# Side-chain swaps in a nanobody against a bacterial HEPN domain-containing protein

The target was a bacterial HEPN domain-containing protein.

Target sequence: MTKDEHIRYWLQGAGHDLKAAESLFESKKYDWCLFIAHLVLEKAIKAIFALKHDKVPPKTHNLVKLAEQSLIELTDERQIFFDEVNDFNLEVRYPDFKHDFYNSCTKDFTEMYFNKIKENYQWLKSLIESGK

Starting nanobody, numbered sequentially rather than by an antibody scheme: QVQLVESGGGLVQAGDSLTLSCAASGRTFRIKDMGWFRQHPGKEREFVASIFWSFGFIYYADSVKGRFTISRDDVKNMVYLQMNSLKPEDTAVYYCAAATELSYYDRAEYYDYWGQGTQVTVSS

A model of the two together, with the target as the first chain:
């Protein structure tokens, strides 16, 4: 797979997940909205990794570590936000945790985080355009 | 980058209560989970209780459920373990632990930072 094909692969995956997250928000599936939304950021950062390194991204799900390995400069505010979004990765959690998380995801909580995720997604895409 | 210091251990009689404290310092905003583990002589560390820091979700080992209570003070970055109705089998070194990565709350290998341990001895 060429460098451009890798970048496109990750960006198309991020776009697909964003549409899914929007549908989940509209359906009031707030826990799932945030879980899928965090994948949007992960894939956008992996696209930048592909731009910078011309190799397969690391398999980490930690957004801060992945951004660092992708040579993305994060302000303290963005680093804190990416750390918070890491909480939404439900893949490595037991069903009891997932149930508690579901009960904590109000519309207002979810909308605030989802809007910030979309802002950061646009910012990450802008880094790809400015990089080449 | 996270330092943990336990206190509050000691010698007590069966049926007594004891409170352990854990002070966290350093880059504490990276903490995802804090928990208590204990180690009986000659055995591996075993899970006691945990708290997911951001939301305050709490989980217990079956052996201590209903007797032990984990709590936190977000301002002081403190975690507490209130141990009621202590039994001789609760005798162990108790460790405070913190995880900075997402993980299963009861698996010691995913906790990155550990305190020095505090001895709890429950005589019959």
């Amino acid at each position: 797979m060429t460098k451009d094909e890798h970048i496109r692969y990750w960006l198309q995956g991020a776009g697909h997940d964003l549409k899914a997250a929007e549908s989940l928000f509209e359906s009031k599936k707030y826990d799932w909205c945030l879980f899928i939304a965090h994948l949007v950021l992960e894939k956008a950062i992996k696209a930048i990794f592909a731009l910078k390194h011309d190799k397969v991204p690391p398999k980490t799900h930690n957004l801060v570590k992945l951004a660092e390995q992708s040579l993305i400069e994060l302000t303290d505010e963005r680093q804190i936000f990416f750390d918070e979004v890491n909480d939404f990765n439900l893949e490595v959690r037991y069903p009891d945790f997932k149930h508690d998380f579901y009960n904590s995801c109000t519309k207002d909580f979810t909308e605030m985080y989802f809007n910030k995720i979309k802002e950061n997604y646009q910012w990450l895409k802008s880094l790809i355009e400015s990089g080449k | 980058q996270v330092q943990l210091v336990e206190s509050g251990g000691g010698l007590v009689q069966a049926g007594d209560s004891l409170t352990l404290s854990c002070a966290a310092s350093g880059r504490t905003f990276r903490i995802k989970d804090m928990g208590w583990f204990r180690q009986h002589p000659g055995k591996e560390r075993e899970f006691v209780a945990s708290i997911f820091w951001s939301f305050g979700f709490i989980y217990y080992a079956d052996s201590v459920k209903g007797r032990f209570t984990i709590s936190r003070d977000d301002v002081k970055n403190m975690v507490y373990l209130q141990m009621n109705s202590l039994k001789p089998e609760d005798t162990a070194v108790y460790y405070c632990a913190a995880a900075t990565e997402l993980s299963y709350y009861d698996r010691a290998e995913y906790y990155d930072y550990w305190g020095q341990g505090t001895q709890v001895t429950v005589s019959s």

Every structure and binding outcome here was predicted by computation, not measured.

## 1. L102→N

With L102→N in CDR3, the binder was predicted to grip the target far more loosely than the running best, then the starting design. Leucine had rested against the target's D87 and N89. The variant had no reliable pose, so contacts could not explain the loss.

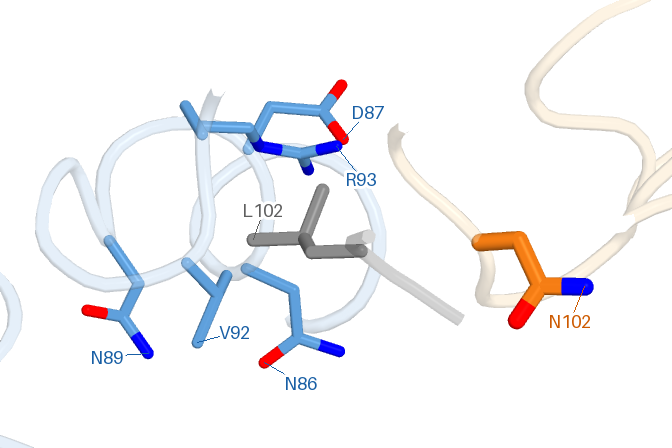
L102→N near target N86, D87, N89 and R93, with the old side chain gray, the new one orange and target residues blue. The close-ups each come from a single predicted structure, whose polar contacts are dashed; the text counts only contacts that most of the models share.

## 2. L102→D

The L102→D variant was expected to associate much less readily than the running best. Its placement was uncertain, but exchanging leucine for a carboxylate beside the target's acidic D87 may have introduced repulsion.

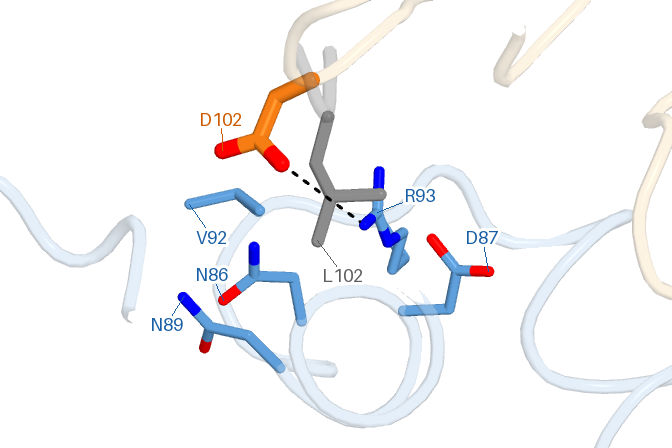
L102→D near target N86, D87, N89 and R93.

## 3. Y59→R

Computed against the running best, Y59→R in CDR2 was strongly negative for binding. Tyrosine had packed against target D96 and F97 and hydrogen-bonded to D100. Arginine might have complemented those aspartates, but no dependable pose emerged, suggesting that charge could not replace the ring.

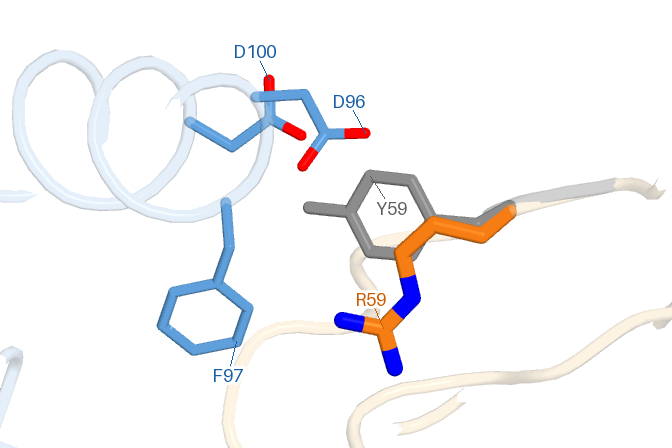
Y59→R, laid onto the earlier design's pose, beside target D96, F97 and D100.

## 4. F52→H

The predicted affinity with F52→H in CDR2 trailed far behind that of the running best. Phenylalanine had lain against target D87, R93 and F97. The variant could not be placed with confidence; histidine's smaller, more polar ring probably filled that space poorly.

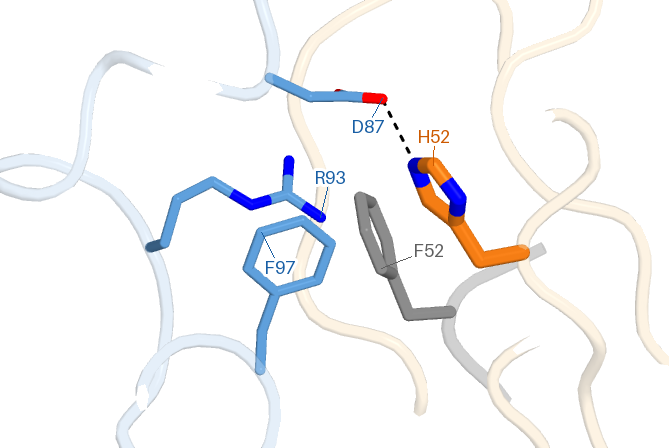
F52→H among target D87, R93 and F97.

## 5. S103→Q

Evaluated next, S103→Q in CDR3 was predicted to bind much more weakly than the running best. Serine had hydrogen-bonded to target R93 through its own backbone. No trustworthy pose remained, perhaps because glutamine was too large for so close an approach.

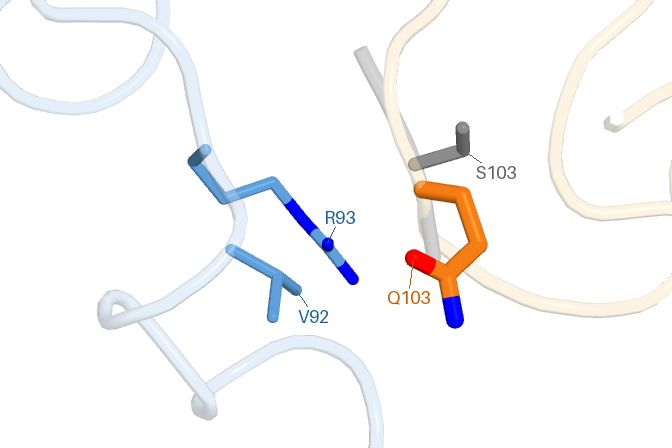
S103→Q beside target V92 and R93.

## 6. F57→N

The F57→N swap in CDR2 badly hurt predicted binding. Phenylalanine had covered F97, D100 and F101 on a target helix. The model settled on no clear pose, and a small amide was probably a poor partner for the two target rings.

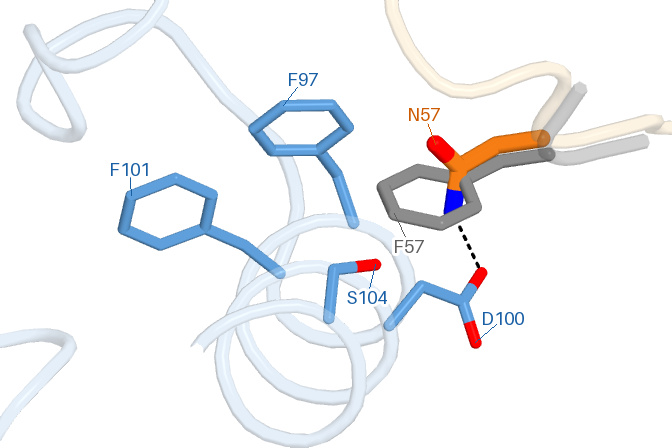
F57→N facing target F97, D100, F101 and S104.

## 7. Y105→H

Once Y105→H was made in CDR3, the modelled grip was far looser than that of the running best. Tyrosine had leaned on target Y94 and D96 and hydrogen-bonded to D96. The new pose was unreliable, but histidine may have been too short to do both jobs.

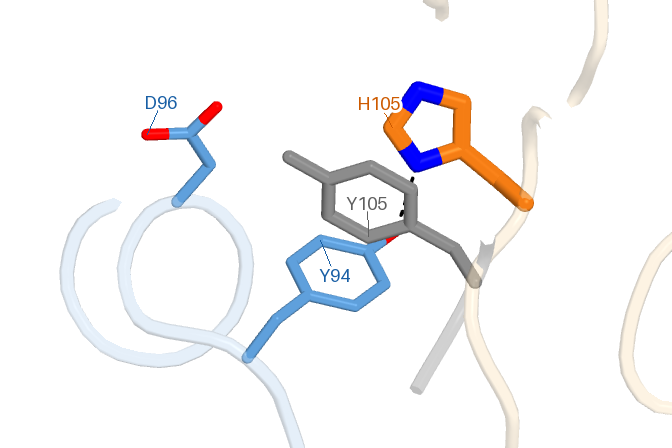
Y105→H beside target Y94 and D96.

## 8. Y59→D

The Y59→D variant was predicted to associate far less readily than the running best, with no credible pose. Aspartate removed the ring from target F97 and brought negative charge toward D96 and D100. Since both charges had now fared badly here, the loss of tyrosine's packing and hydrogen bond was the likelier common cause.

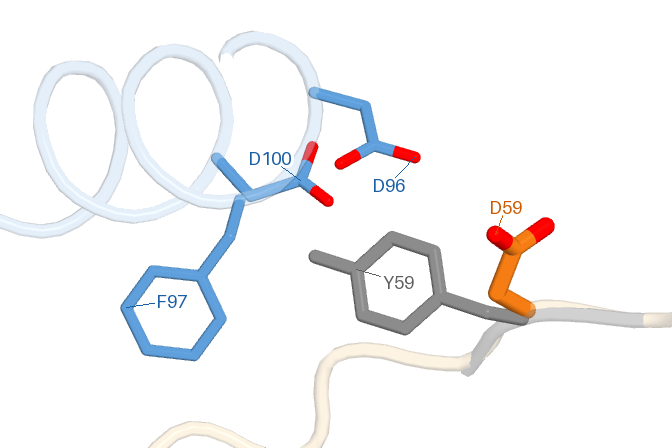
Y59→D, laid onto the earlier design's pose, beside target D96, F97 and D100.

## 9. S103→G

The computed outcome of S103→G was positive for binding, and this variant became the running best. Glycine kept the backbone hydrogen bond to target R93, so no new contact accounted for the gain. Removing the side chain may have relieved crowding or let CDR3 bend more comfortably.

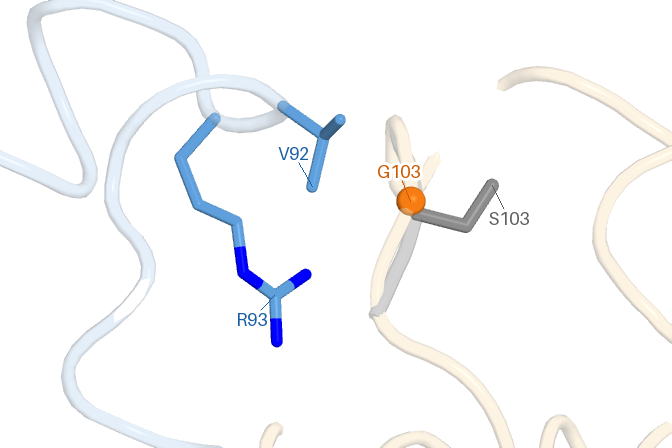
S103→G beside target V92 and R93.

## 10. Y104→V

The affinity expected from Y104→V in CDR3 fell well short of that of the running best, which now carried G103. Tyrosine had spanned V92, R93 and Y94 in a target loop, whereas valine reached only Y94. A hydrophobic side chain was apparently insufficient without the ring's breadth.

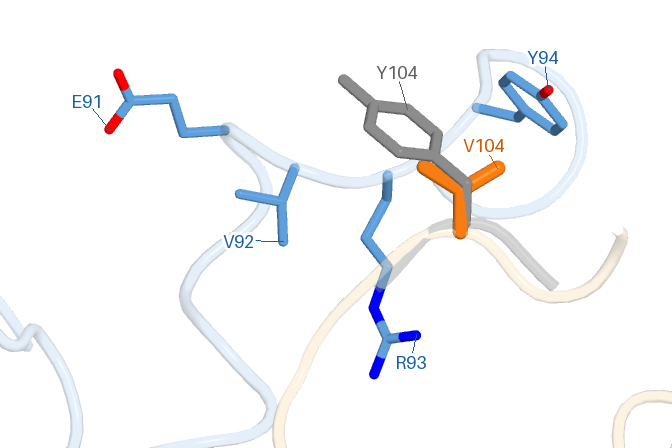
Y104→V against target E91, V92, R93 and Y94.

## 11. G103→D

On evaluation, G103→D was predicted to bind far more weakly than the running best. The backbone hydrogen bond to target R93 survived, but the binder's Y105 lost its packing against target D96. Aspartate's added bulk or charge may have shifted the neighbouring part of CDR3.

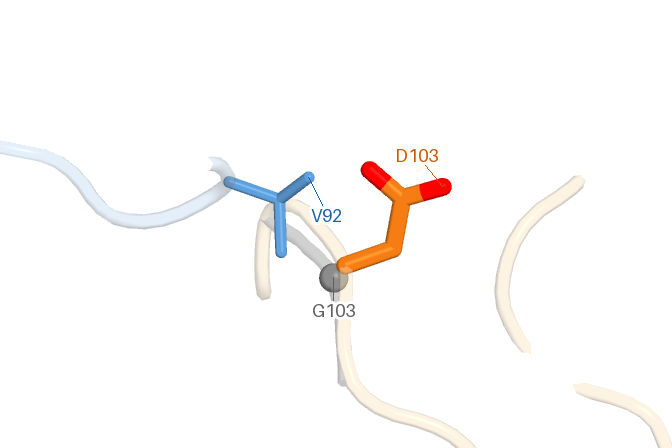
G103→D beside target V92.

## 12. L102→N

The L102→N swap, this time alongside G103, helped predicted binding and was carried into the new running best. Where leucine had packed against target D87 and N89, asparagine hydrogen-bonded to the backbone of N86 and N89, and both packed against and hydrogen-bonded to R93. The binder's Y104 also gained a backbone-to-backbone hydrogen bond with target V92.

An amide can donate and accept hydrogen bonds, which suited this polar site. The same swap had fared very poorly next to S103 in round 1, so glycine probably gave the loop the room or flexibility to position it.

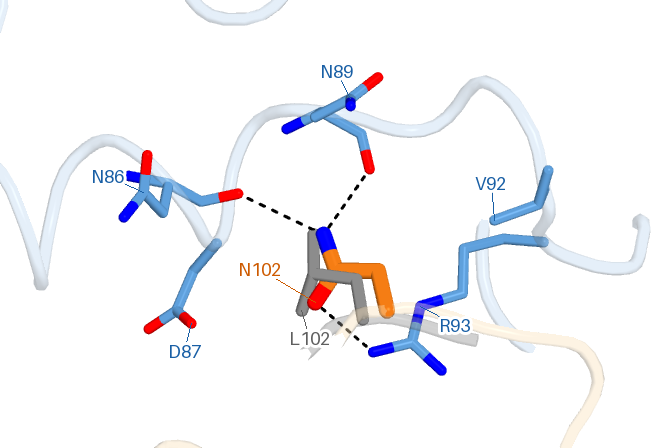
L102→N near target N86, D87, N89, V92 and R93.

## 13. F57→W

With F57→W, the binder was expected to hold the target more loosely than the running best. Tryptophan retained phenylalanine's contacts with target F97, D100 and F101, but the binder's F55 no longer packed against F101. The larger ring seemed to displace its neighbour while adding no partner of its own.

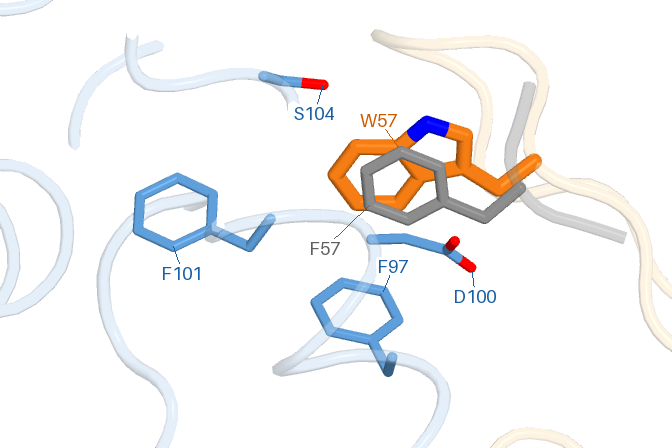
F57→W facing target F97, D100, F101 and S104.

## 14. D106→L

The D106→L variant in CDR3 was modelled as associating much less readily than the running best. Leucine still touched target Y94 but could not keep aspartate's hydrogen bond to it.

Elsewhere, the binder's N102 gained a hydrogen bond to target D87 but lost the one to the N89 backbone. The salt bridge from binder D33 to target R93 also disappeared, as did the backbone bond from binder Y104 to target V92. Aspartate had probably helped hold the whole loop in register.

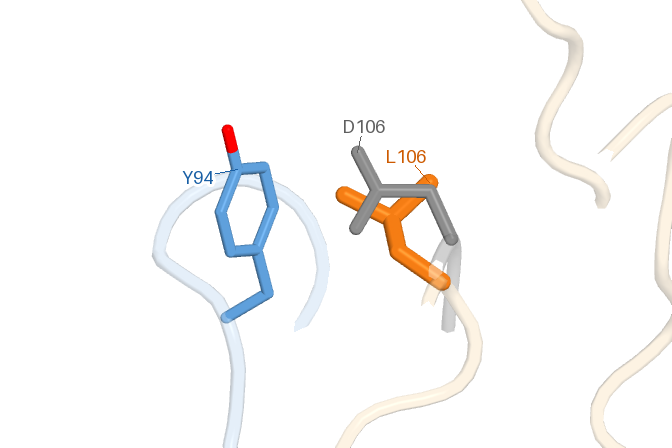
D106→L beside target Y94.

## 15. F52→Q

Relative to the running best, F52→Q was computed to be strongly negative for binding. No convincing pose replaced the one in which phenylalanine met target D87, R93 and F97. Together with the histidine result, this suggested a need for a broad, nonpolar ring.

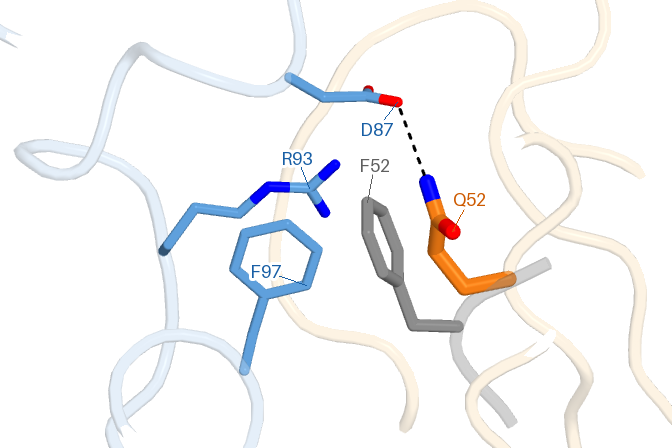
F52→Q among target D87, R93 and F97.

## 16. R107→Y

The predicted affinity conferred by R107→Y in CDR3 trailed that of the running best. Arginine had hydrogen-bonded to target Y94, which the new tyrosine only grazed. The rigid ring presumably could not follow the path of arginine's flexible chain.

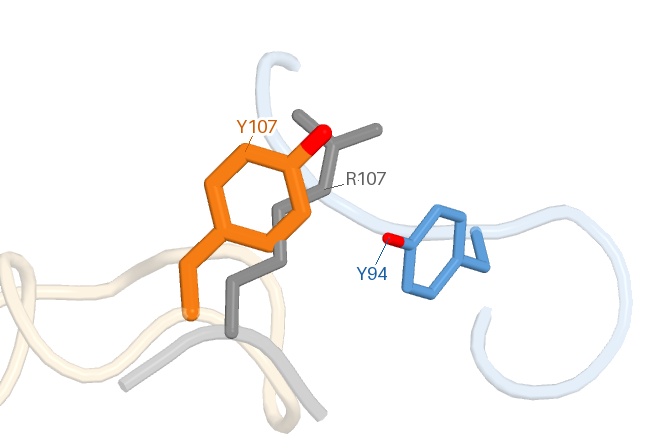
R107→Y near target Y94.

## 17. G103→K

When evaluated, G103→K was predicted to bind much more weakly than the running best. Glycine had made a backbone hydrogen bond to target R93, while lysine yielded no secure pose. Neutral, acidic and basic side chains larger than serine had all done poorly here, pointing to size rather than charge.

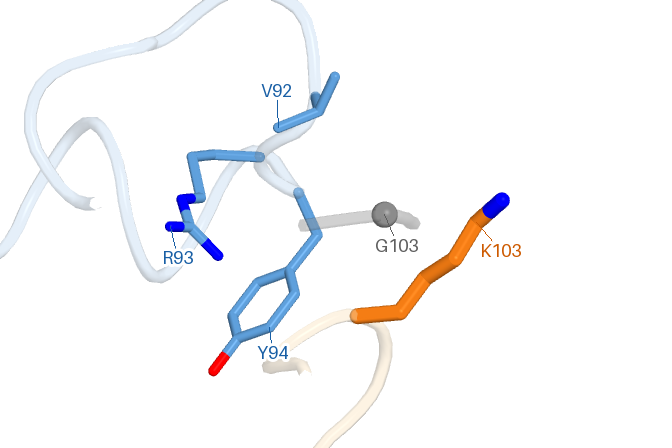
G103→K beside target V92, R93 and Y94.

## What the predictions favored

The best design came from round 12 and combined S103→G with L102→N. It was predicted to bind far better than the starting nanobody, with a confidently modelled interface.

Final sequence: QVQLVESGGGLVQAGDSLTLSCAASGRTFRIKDMGWFRQHPGKEREFVASIFWSFGFIYYADSVKGRFTISRDDVKNMVYLQMNSLKPEDTAVYYCAAATENGYYDRAEYYDYWGQGTQVTVSS

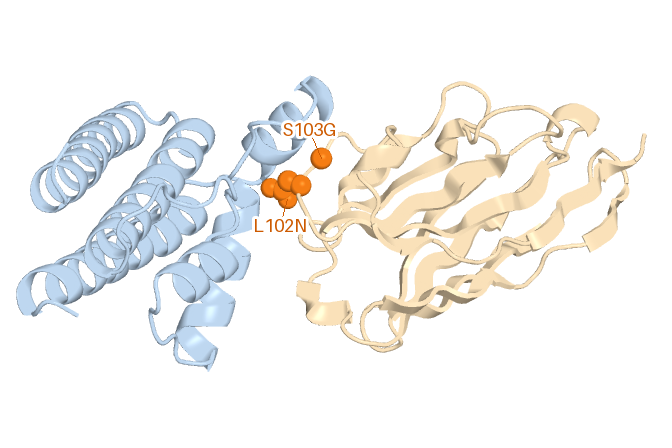
The whole final complex, with the target pale blue, the binder pale orange and the side chains that differ from the start as orange spheres.

Against the helical surface around target F97 and F101, the predictions favored CDR2 aromatics: phenylalanine at binder positions 52 and 57, and tyrosine at 59, whose hydroxyl could also reach target D100. The binder's F55 extended this patch to target S104 and F109, but was never swapped.

Along the target loop from N89 to Y94, they favored asparagine at binder position 102, provided glycine sat at 103. They also favored tyrosines at 104 and 105 for broad packing, and the hydrogen-bonding D106 and R107 facing target Y94.

Polar contacts that went untested completed the interface. Binder K32 and S54 engaged target D87, with K32 also bonding to the D83 backbone. Binder D33 formed a salt bridge with target R93, and binder E101 with target K65.

The predictions disfavored smaller or more polar replacements for the binder's aromatics, either charge at 59, tryptophan at 57 and anything larger than serine at 103. They also argued against giving up the hydrogen bonds at 106 and 107, and against aspartate at 102, although that was tried only beside S103.